# Reading an Interface One Change at a Time: A Minibinder for 4-Hydroxybenzoyl-CoA Thioesterase

The target is a bacterial 4-hydroxybenzoyl-CoA thioesterase.

Target sequence: MKIVHHANYVRYLELARVAWMDEHDRPYRAYVAEGLHFATIRVEVDYRRSAAFDDVLEIATWMEWVRGASLRMSYAIHREGEVLAVAATEHAMVDESGRPRRIPKDRRDALATRALSRRQGA

Starting binder: QGPFYFTFPSGDGIQIIIFLLDGSDEALRRALELVIRRYPPELRERLRERLARASSREEIERVVREFARQ

This is the structural model for those sequences.
């Protein structure tokens, strides 16, 4: 049974983030059509137990916060209820030249209603 | 193409993703049981029967998406 290399977790986080955005925001291509991209600026992973390639993983993904030009995603990775890793990533909005840009206000406002740090009634 | 996975919203801004890291038939069967458990008990047997008849990953994905829209 082959063990999943630590670097592969970053790829799983990317897929989970895209799935979250597709469900709770809009297709990434809509940002690209506006000349905007999310650049990854931070990746944090706390590896607790190894995963094997034959494992089935459950990944819970949520937005921790969104700000004017950046956002943070959080992840919990499980195998049959056991936590294998916890992680977070941060992303900054950039234009096609790589210059920082603000996340469009309508998107920031919509994302804020989903973010854990802005829970309504907290 | 990337890894084979299924996604489920969980409310309150949480997304659940079930990943198959390897494409083995055994791992796929384990993943599908996790998928089935996310449906109301009354739909599980019907979903299981439809999935048992699926002959490809493409068909499996289609069946799951059809039931998710319910």
């Amino acid at each position: 049974m082959k063990i999943v290399h630590h670097a592969n977790y970053v790829r799983y986080l990317e897929l989970a983030r895209v799935a979250w955005m597709d469900e709770h925001d809009r297709p990434y291509r809509a940002y690209v059509a506006e000349g905007l991209h999310f650049a990854t600026i931070r990746v944090e992973v706390d590896y607790r137990r190894s995963a094997a390639f034959d494992d089935v993983l459950e990944i819970a993904t949520w937005m921790e916060w969104v700000r004017g030009a950046s956002l943070r995603m959080s992840y919990a990775i499980h195998r049959e209820g056991e936590v294998l890793a916890v992680a977070a990533t941060e992303h900054a909005m950039v234009d096609e030249s790589g210059r920082p840009r603000r996340i469009p206000k309508d998107r920031r406002d919509a994302l804020a209603t989903r973010a854990l740090s802005r829970r309504q009634g907290a | 193409q990337g890894p084979f996975y299924f996604t489920f919203p969980s409310g309150d801004g949480i997304q659940i993703i079930i990943f198959l890291l390897d494409g083995s038939d055994e791992a796929l069967r384990r993943a599908l049981e996790l998928v089935i458990r996310r449906y109301p008990p009354e739909l599980r047997e019907r979903l299981r029967e439809r999935l048992a008849r699926a002959s490809s990953r493409e068909e499996i994905e289609r069946v799951v998406r059809e039931f998710a829209r319910q």

Nobody has measured binding here; the structures and the effects described are all computed by a structure prediction model.

## Second Strand and First Helix

Problem: The starting design is the first reference. Gln15 lies in the binder's second strand. Is it correct to say that the Gln15 to Val variant outperforms the reference in binding the target?

Solution: Correct; it is predicted to outperform the reference, and it becomes the new one. Gln15 rests against the target's Trp20 and Glu23, hydrogen-bonds to His24 and pairs backbone to backbone with Thr61. Val15 instead sits only loosely near Glu58, Ile59 and Ala60, while the binder's Pro3 gains contact with Tyr12. A hydrophobic side chain may simply suit this strand better than a polar one, but the contacts alone don't explain the gain.

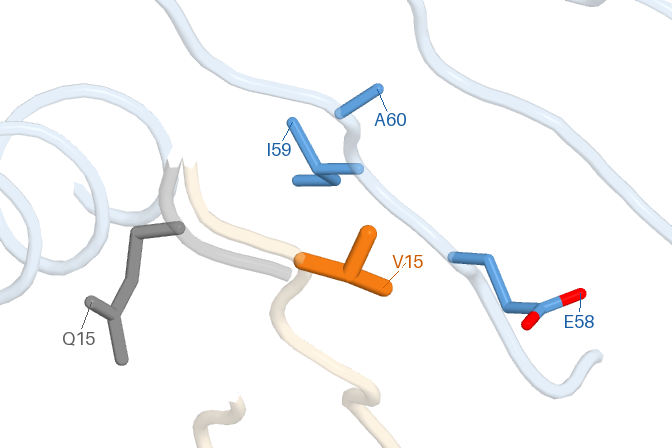
The close-up shows Gln15 to Val, with the old side chain in gray, the new one in orange and the target's Glu58, Ile59 and Ala60 in blue, the old binder being laid onto the new pose. These views use one predicted model apiece and draw its polar contacts as dashes; a bond that most other predictions lack is treated as absent in the text.

Problem: Ala27 sits in the binder's first helix. Is Ala27 to Phe harmful or helpful?

Solution: Neither, apparently; predicted binding is about the same, and the reference stays. Ala27 touches the target's Asp54, and Phe27 reaches Asp55 and Val56 as well. Elsewhere, Arg38 forms a salt bridge with Glu58, but Arg30 loses its hydrogen bond to the backbone of Asp54 and Ala31 loses Val56. The larger aromatic surface is perhaps offset by these losses among its neighbors.

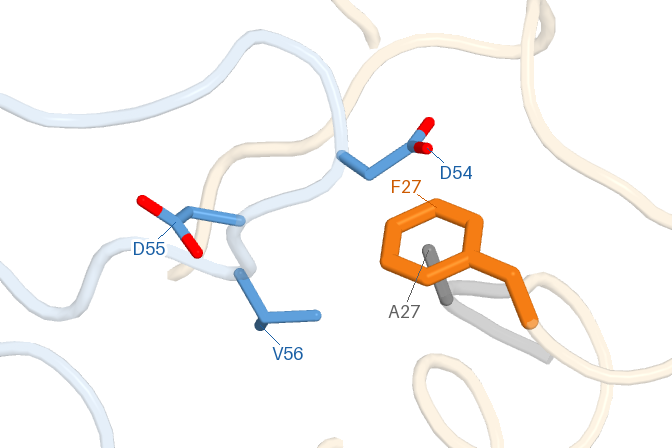
The close-up shows Ala27 to Phe beside the target's Asp54, Asp55 and Val56.

Problem: Ile16 is in the second strand, next to Val15. If Ile16 to Pro were the only difference from the reference, would binding remain the same?

Solution: No, it would decrease, according to the prediction; the reference stays. Ile16 nestles against the target's Leu15 and Ile59 and pairs with Ile59 through the backbone. Pro16 keeps only a faint contact with Ile59. A new salt bridge between the binder's Arg30 and Asp54 doesn't make up for this. Proline lacks the backbone N–H that other residues have, which probably costs the strand its pairing here.

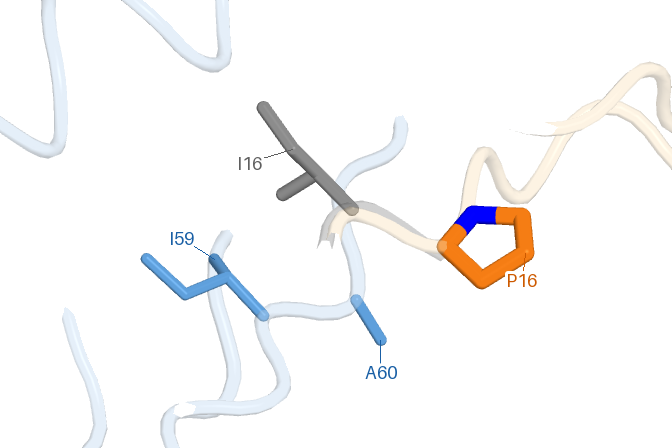
The close-up shows Ile16 to Pro near the target's Ile59 and Ala60, with the old binder laid onto the new pose.

Problem: Gly13 is near the beginning of the second strand. Is Gly13 to Asn deleterious to binding of the target?

Solution: Yes, strongly deleterious by prediction, so the reference stays. Yet the residue's own contact looks unchanged: the backbone at position 13 hydrogen-bonds to the target's His24 before and after, and the new side chain finds no partner. Ile16 even gains contact with Ala16. The contacts don't explain so large a drop.

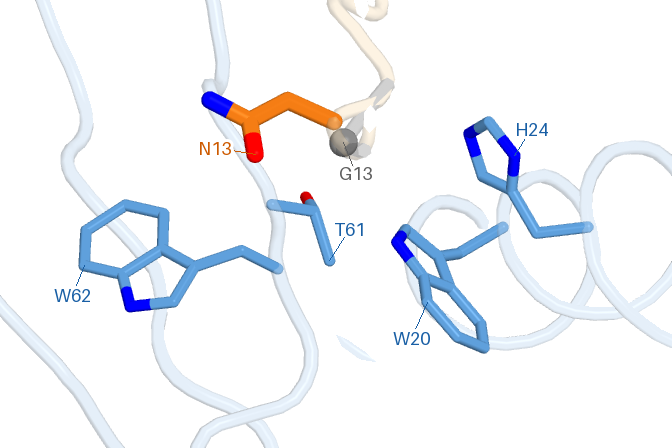
The close-up shows Gly13 to Asn with the target's Trp20, His24, Thr61 and Trp62.

## First Helix

Problem: Leu34 lies further along the first helix. Is it correct to say that the Leu34 to Lys variant outperforms the reference in binding the target?

Solution: Incorrect; it is predicted to underperform by a wide margin, and the reference stays. Leu34 covers the target's Val56 and Glu58. Lys34 leaves both for Glu80, with which it forms a salt bridge. Arg30 also loses its hydrogen bond to the backbone of Asp54. The new charge pairing probably doesn't repay the lost hydrophobic contact with Val56.

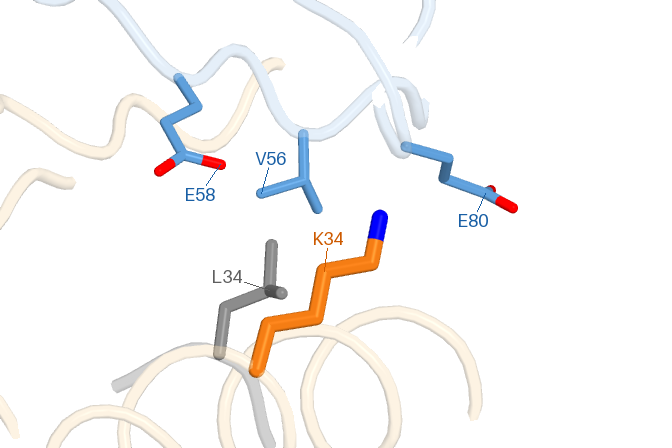
The close-up shows Leu34 to Lys with the target's Val56, Glu58 and Glu80.

Problem: The same position can be given an aromatic side chain. Is Leu34 to Phe harmful or helpful?

Solution: Harmful, apparently, and the predicted loss is again large; the reference stays. Phe34 keeps the contact with the target's Val56 but trades Glu58 for Glu80. Arg38 gains a salt bridge with Glu58, while the binder's Asp22 now lies close to Asp54, which has the same charge. Since Phe34 is still hydrophobic, its greater size may be what fits poorly.

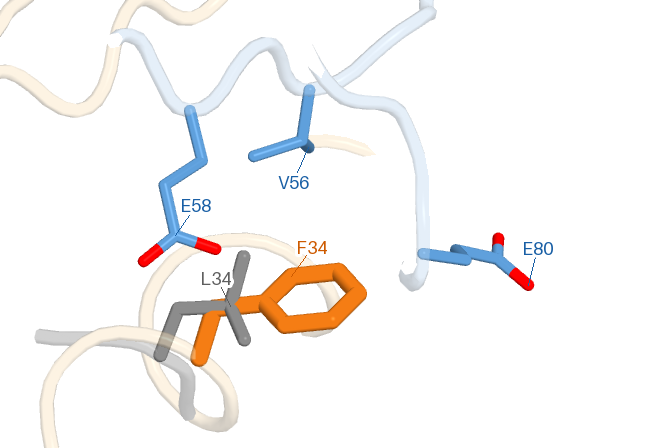
The close-up shows Leu34 to Phe with the target's Val56, Glu58 and Glu80.

Problem: Back at position 27, the side chain can be made acidic. If Ala27 to Glu were the only difference from the reference, would binding remain the same?

Solution: No, it would be expected to decrease; the reference stays. Ala27 touches the target's Asp54, whereas Glu27 sits near Asp55, negative beside negative. Two salt bridges appear elsewhere, from the binder's Asp12 to Arg119 and from its Arg69 to the target's Asp22, but Arg30 loses the backbone of Asp54. Repulsion between like charges is the likely reason.

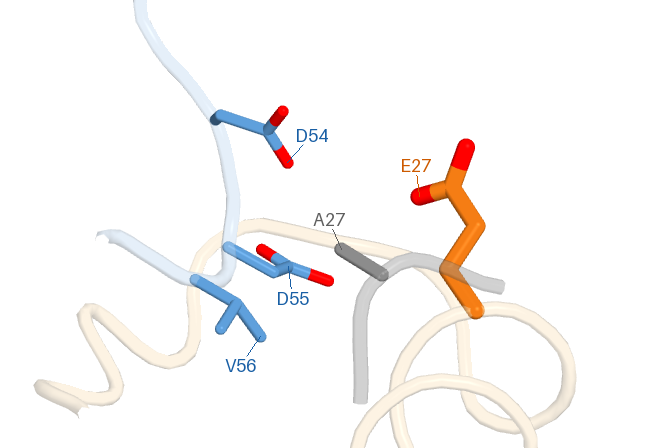
The close-up shows Ala27 to Glu with the target's Asp54, Asp55 and Val56.

Problem: Ala31 is one helical turn further on. Is Ala31 to Gln deleterious to binding of the target?

Solution: Yes, deleterious by prediction, and the reference stays. Both side chains touch the target's Val56. Around them, though, Arg30 loses its hydrogen bond to the backbone of Asp54, Leu34 loses Glu58 and Pro3 loses Tyr12, while Asp12 gains a salt bridge with Arg119. A polar side chain is probably a poor match for hydrophobic Val56.

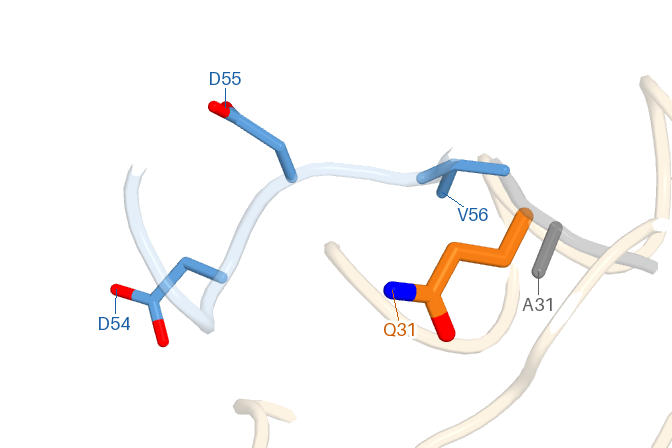
The close-up shows Ala31 to Gln with the target's Asp54, Asp55 and Val56.

Problem: Position 27 can also take a side chain that is polar but uncharged. Is it correct to say that the Ala27 to Gln variant outperforms the reference in binding the target?

Solution: Incorrect; it is predicted to underperform, and the reference stays. Gln27 touches the target's Asp54, just as Ala27 does, and no other contact changes. The longer side chain gains nothing visible, but the contacts don't show why it should do worse.

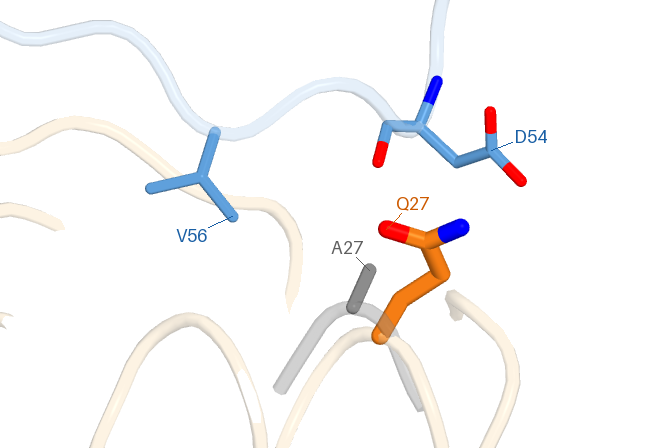
The close-up shows Ala27 to Gln with the target's Asp54 and Val56.

## Along the Second Strand

Problem: Ile14 lies between Gly13 and Val15 in the second strand. Is Ile14 to Pro harmful or helpful?

Solution: Harmful, apparently, with a large predicted loss; the reference stays. Ile14 fits against the target's Ala19, Trp20, Glu23 and Thr61, and its backbone pairs with that of Thr61. Pro14 touches Ala60 and Trp62 instead, and the pairing is gone. As at position 16, the missing backbone N–H of proline is a likely cause.

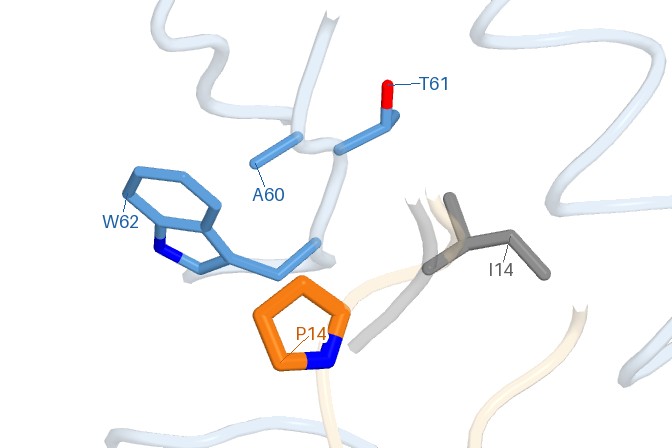
The close-up shows Ile14 to Pro near the target's Ala60, Thr61 and Trp62, with the old binder laid onto the new pose.

Problem: Phe19 is toward the far end of the same strand. If Phe19 to Leu were the only difference from the reference, would binding remain the same?

Solution: No, it would increase, by prediction, and this variant becomes the reference. The residue's own contacts hardly differ: both side chains only graze the target's Asp55 and Val56. Elsewhere, Asp12 gains a salt bridge with Arg119, Ile16 meets Ala16 and Ile18 meets Ile59. The first two gains also occur in variants predicted to be worse, so the contacts don't settle the cause.

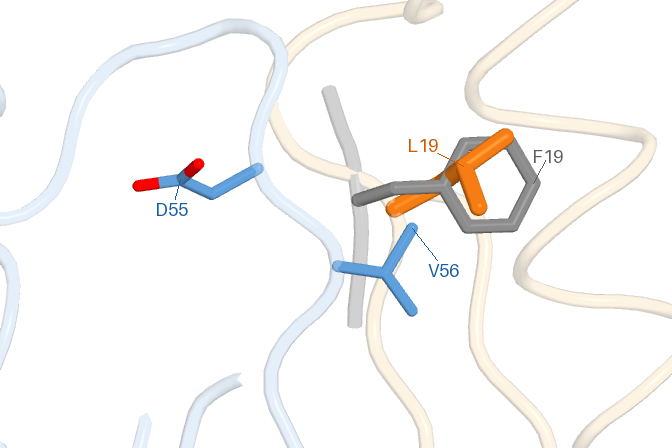
The close-up shows Phe19 to Leu with the target's Asp55 and Val56.

## First Helix, Positions 27 and 34

Problem: The reference now carries Val15 and Leu19. Is Ala27 to Val deleterious to binding of the target?

Solution: Yes, deleterious by prediction; the reference stays. Val27 touches the target's Asp54, as Ala27 does. Ile16 gains Leu15 and Ile59, and Arg38 gains a salt bridge with Glu58, but Ile14 loses Glu23, Ile18 loses Ile59 and Ser24 loses its hydrogen bond to Asp54. Valine adds bulk without reaching a new partner, unlike Phe27, which may be why it fares worse.

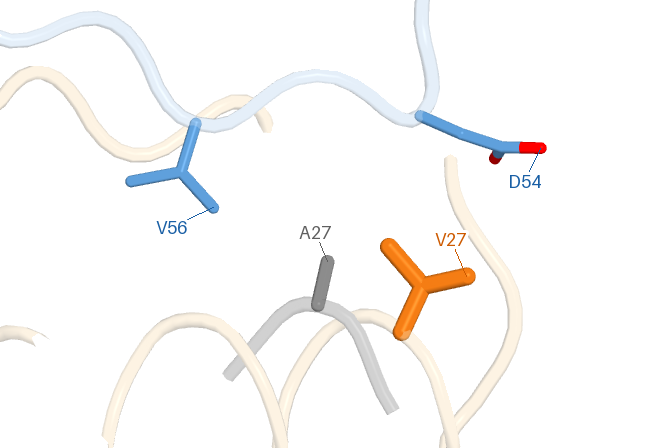
The close-up shows Ala27 to Val with the target's Asp54 and Val56.

Problem: Position 34 can take a different basic residue. Is it correct to say that the Leu34 to Arg variant outperforms the reference in binding the target?

Solution: Incorrect; it is predicted to underperform, and the reference stays. Leu34 touches the target's Val56 and Glu58. Arg34 forms a salt bridge with Glu58 but gives up Val56, though Ile17 gains contact with Glu58. As with Lys34, the charge pairing probably falls short of replacing the hydrophobic contact.

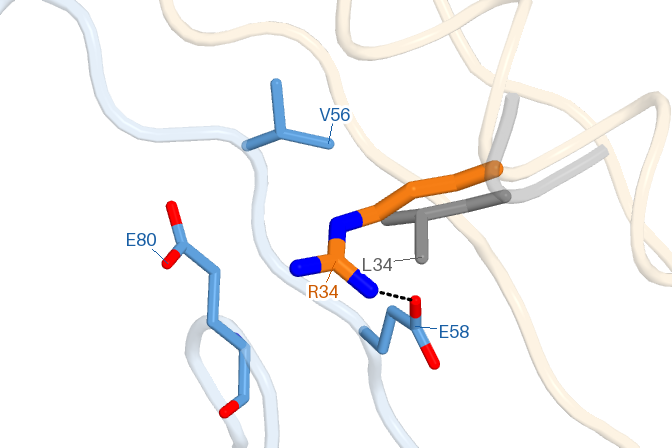
The close-up shows Leu34 to Arg with the target's Val56, Glu58 and Glu80.

## Second Strand and the Loop After It

Problem: Position 14 can take a long, basic side chain. Is Ile14 to Arg harmful or helpful?

Solution: Helpful, apparently; binding is predicted to improve, and this variant becomes the reference. Ile14 lies against the target's Ala16, Trp20, Glu23 and Thr61 and pairs with Thr61. The side chain of Arg14 hydrogen-bonds to the backbone of Gly121 and rests on that residue, while its own backbone hydrogen-bonds to His24. Val15 now meets Ala19 and Trp20. Arginine's length and polarity plausibly suit the Gly121 contact, but the whole pose shifts, so the reason remains uncertain.

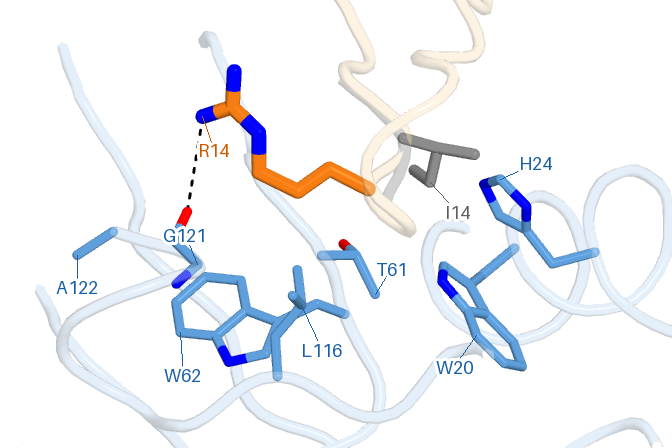
The close-up shows Ile14 to Arg with the target's Trp20, His24, Thr61, Trp62, Leu116, Gly121 and Ala122.

Problem: Leu21 is in the loop between the second strand and the first helix. If Leu21 to Lys were the only difference from the reference, would binding remain the same?

Solution: No, it would decrease greatly, by prediction; the reference stays. Leu21 fits among the target's Tyr12, Phe53 and Leu57. For Lys21 the model gives no placement reliable enough to read contacts from. A charged side chain is probably unwelcome among such hydrophobic neighbors.

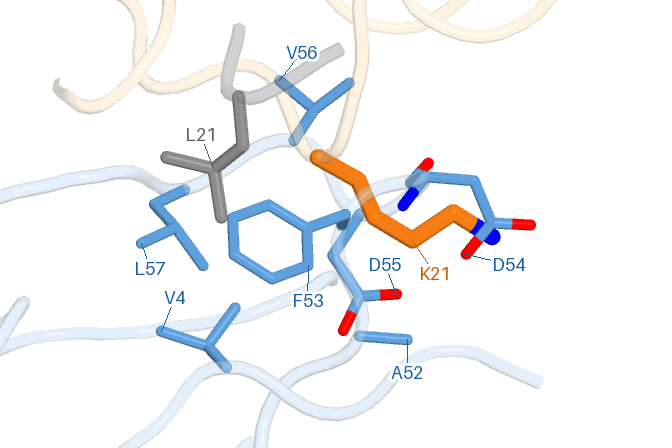
The close-up shows Leu21 to Lys, with the variant laid onto the earlier design's pose, near the target's Val4, Ala52, Phe53, Asp54, Asp55, Val56 and Leu57.

Problem: Val15 can be made slightly larger. Is Val15 to Ile deleterious to binding of the target?

Solution: No, it is neutral by prediction, and the reference stays. Both side chains touch the target's Ala19, Trp20 and Glu23, and both residues pair with Thr61 through the backbone. The small increase in size appears to find nothing new to touch.

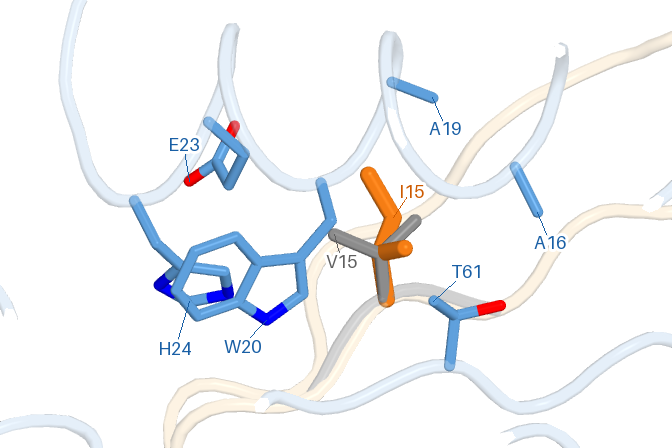
The close-up shows Val15 to Ile with the target's Ala16, Ala19, Trp20, Glu23, His24 and Thr61.

## The Whole Complex

The best design overall combines Arg14, Val15 and Leu19, and is predicted to bind far better than the starting design.

Final binder: QGPFYFTFPSGDGRVIIILLLDGSDEALRRALELVIRRYPPELRERLRERLARASSREEIERVVREFARQ

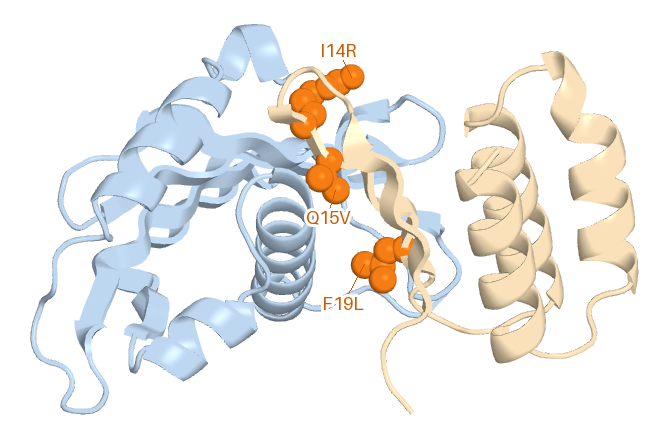
The final complex is shown whole, with the target in pale blue, the binder in pale orange and the side chains that differ from the start as orange spheres.

## What This Target Wants from a Binder

The predictions favor a second strand that keeps its backbone pairing with the target's Ile59 and Thr61. Proline is best avoided at positions 14 and 16, and glycine kept at 13. Position 15 favors an aliphatic side chain: valine is predicted to beat glutamine, and isoleucine matches valine. Leucine is favored over phenylalanine at 19, for reasons the contacts leave open. Arginine is favored at 14, perhaps because it reaches Gly121, though the shift in pose clouds that reading.

In the loop, position 21 calls for a hydrophobic side chain among Tyr12, Phe53 and Leu57; lysine is the change to avoid.

On the first helix, leucine at 34 covers Val56 and Glu58 better than lysine, arginine or phenylalanine does, so neither a salt bridge nor extra bulk is a safe substitute. Alanine is favored over glutamine at 31. At 27, alanine remains a sound choice beside Asp54: phenylalanine is tolerated, but valine, glutamine and glutamate are all predicted to weaken binding, and an acidic residue there also faces the target's own negative charge.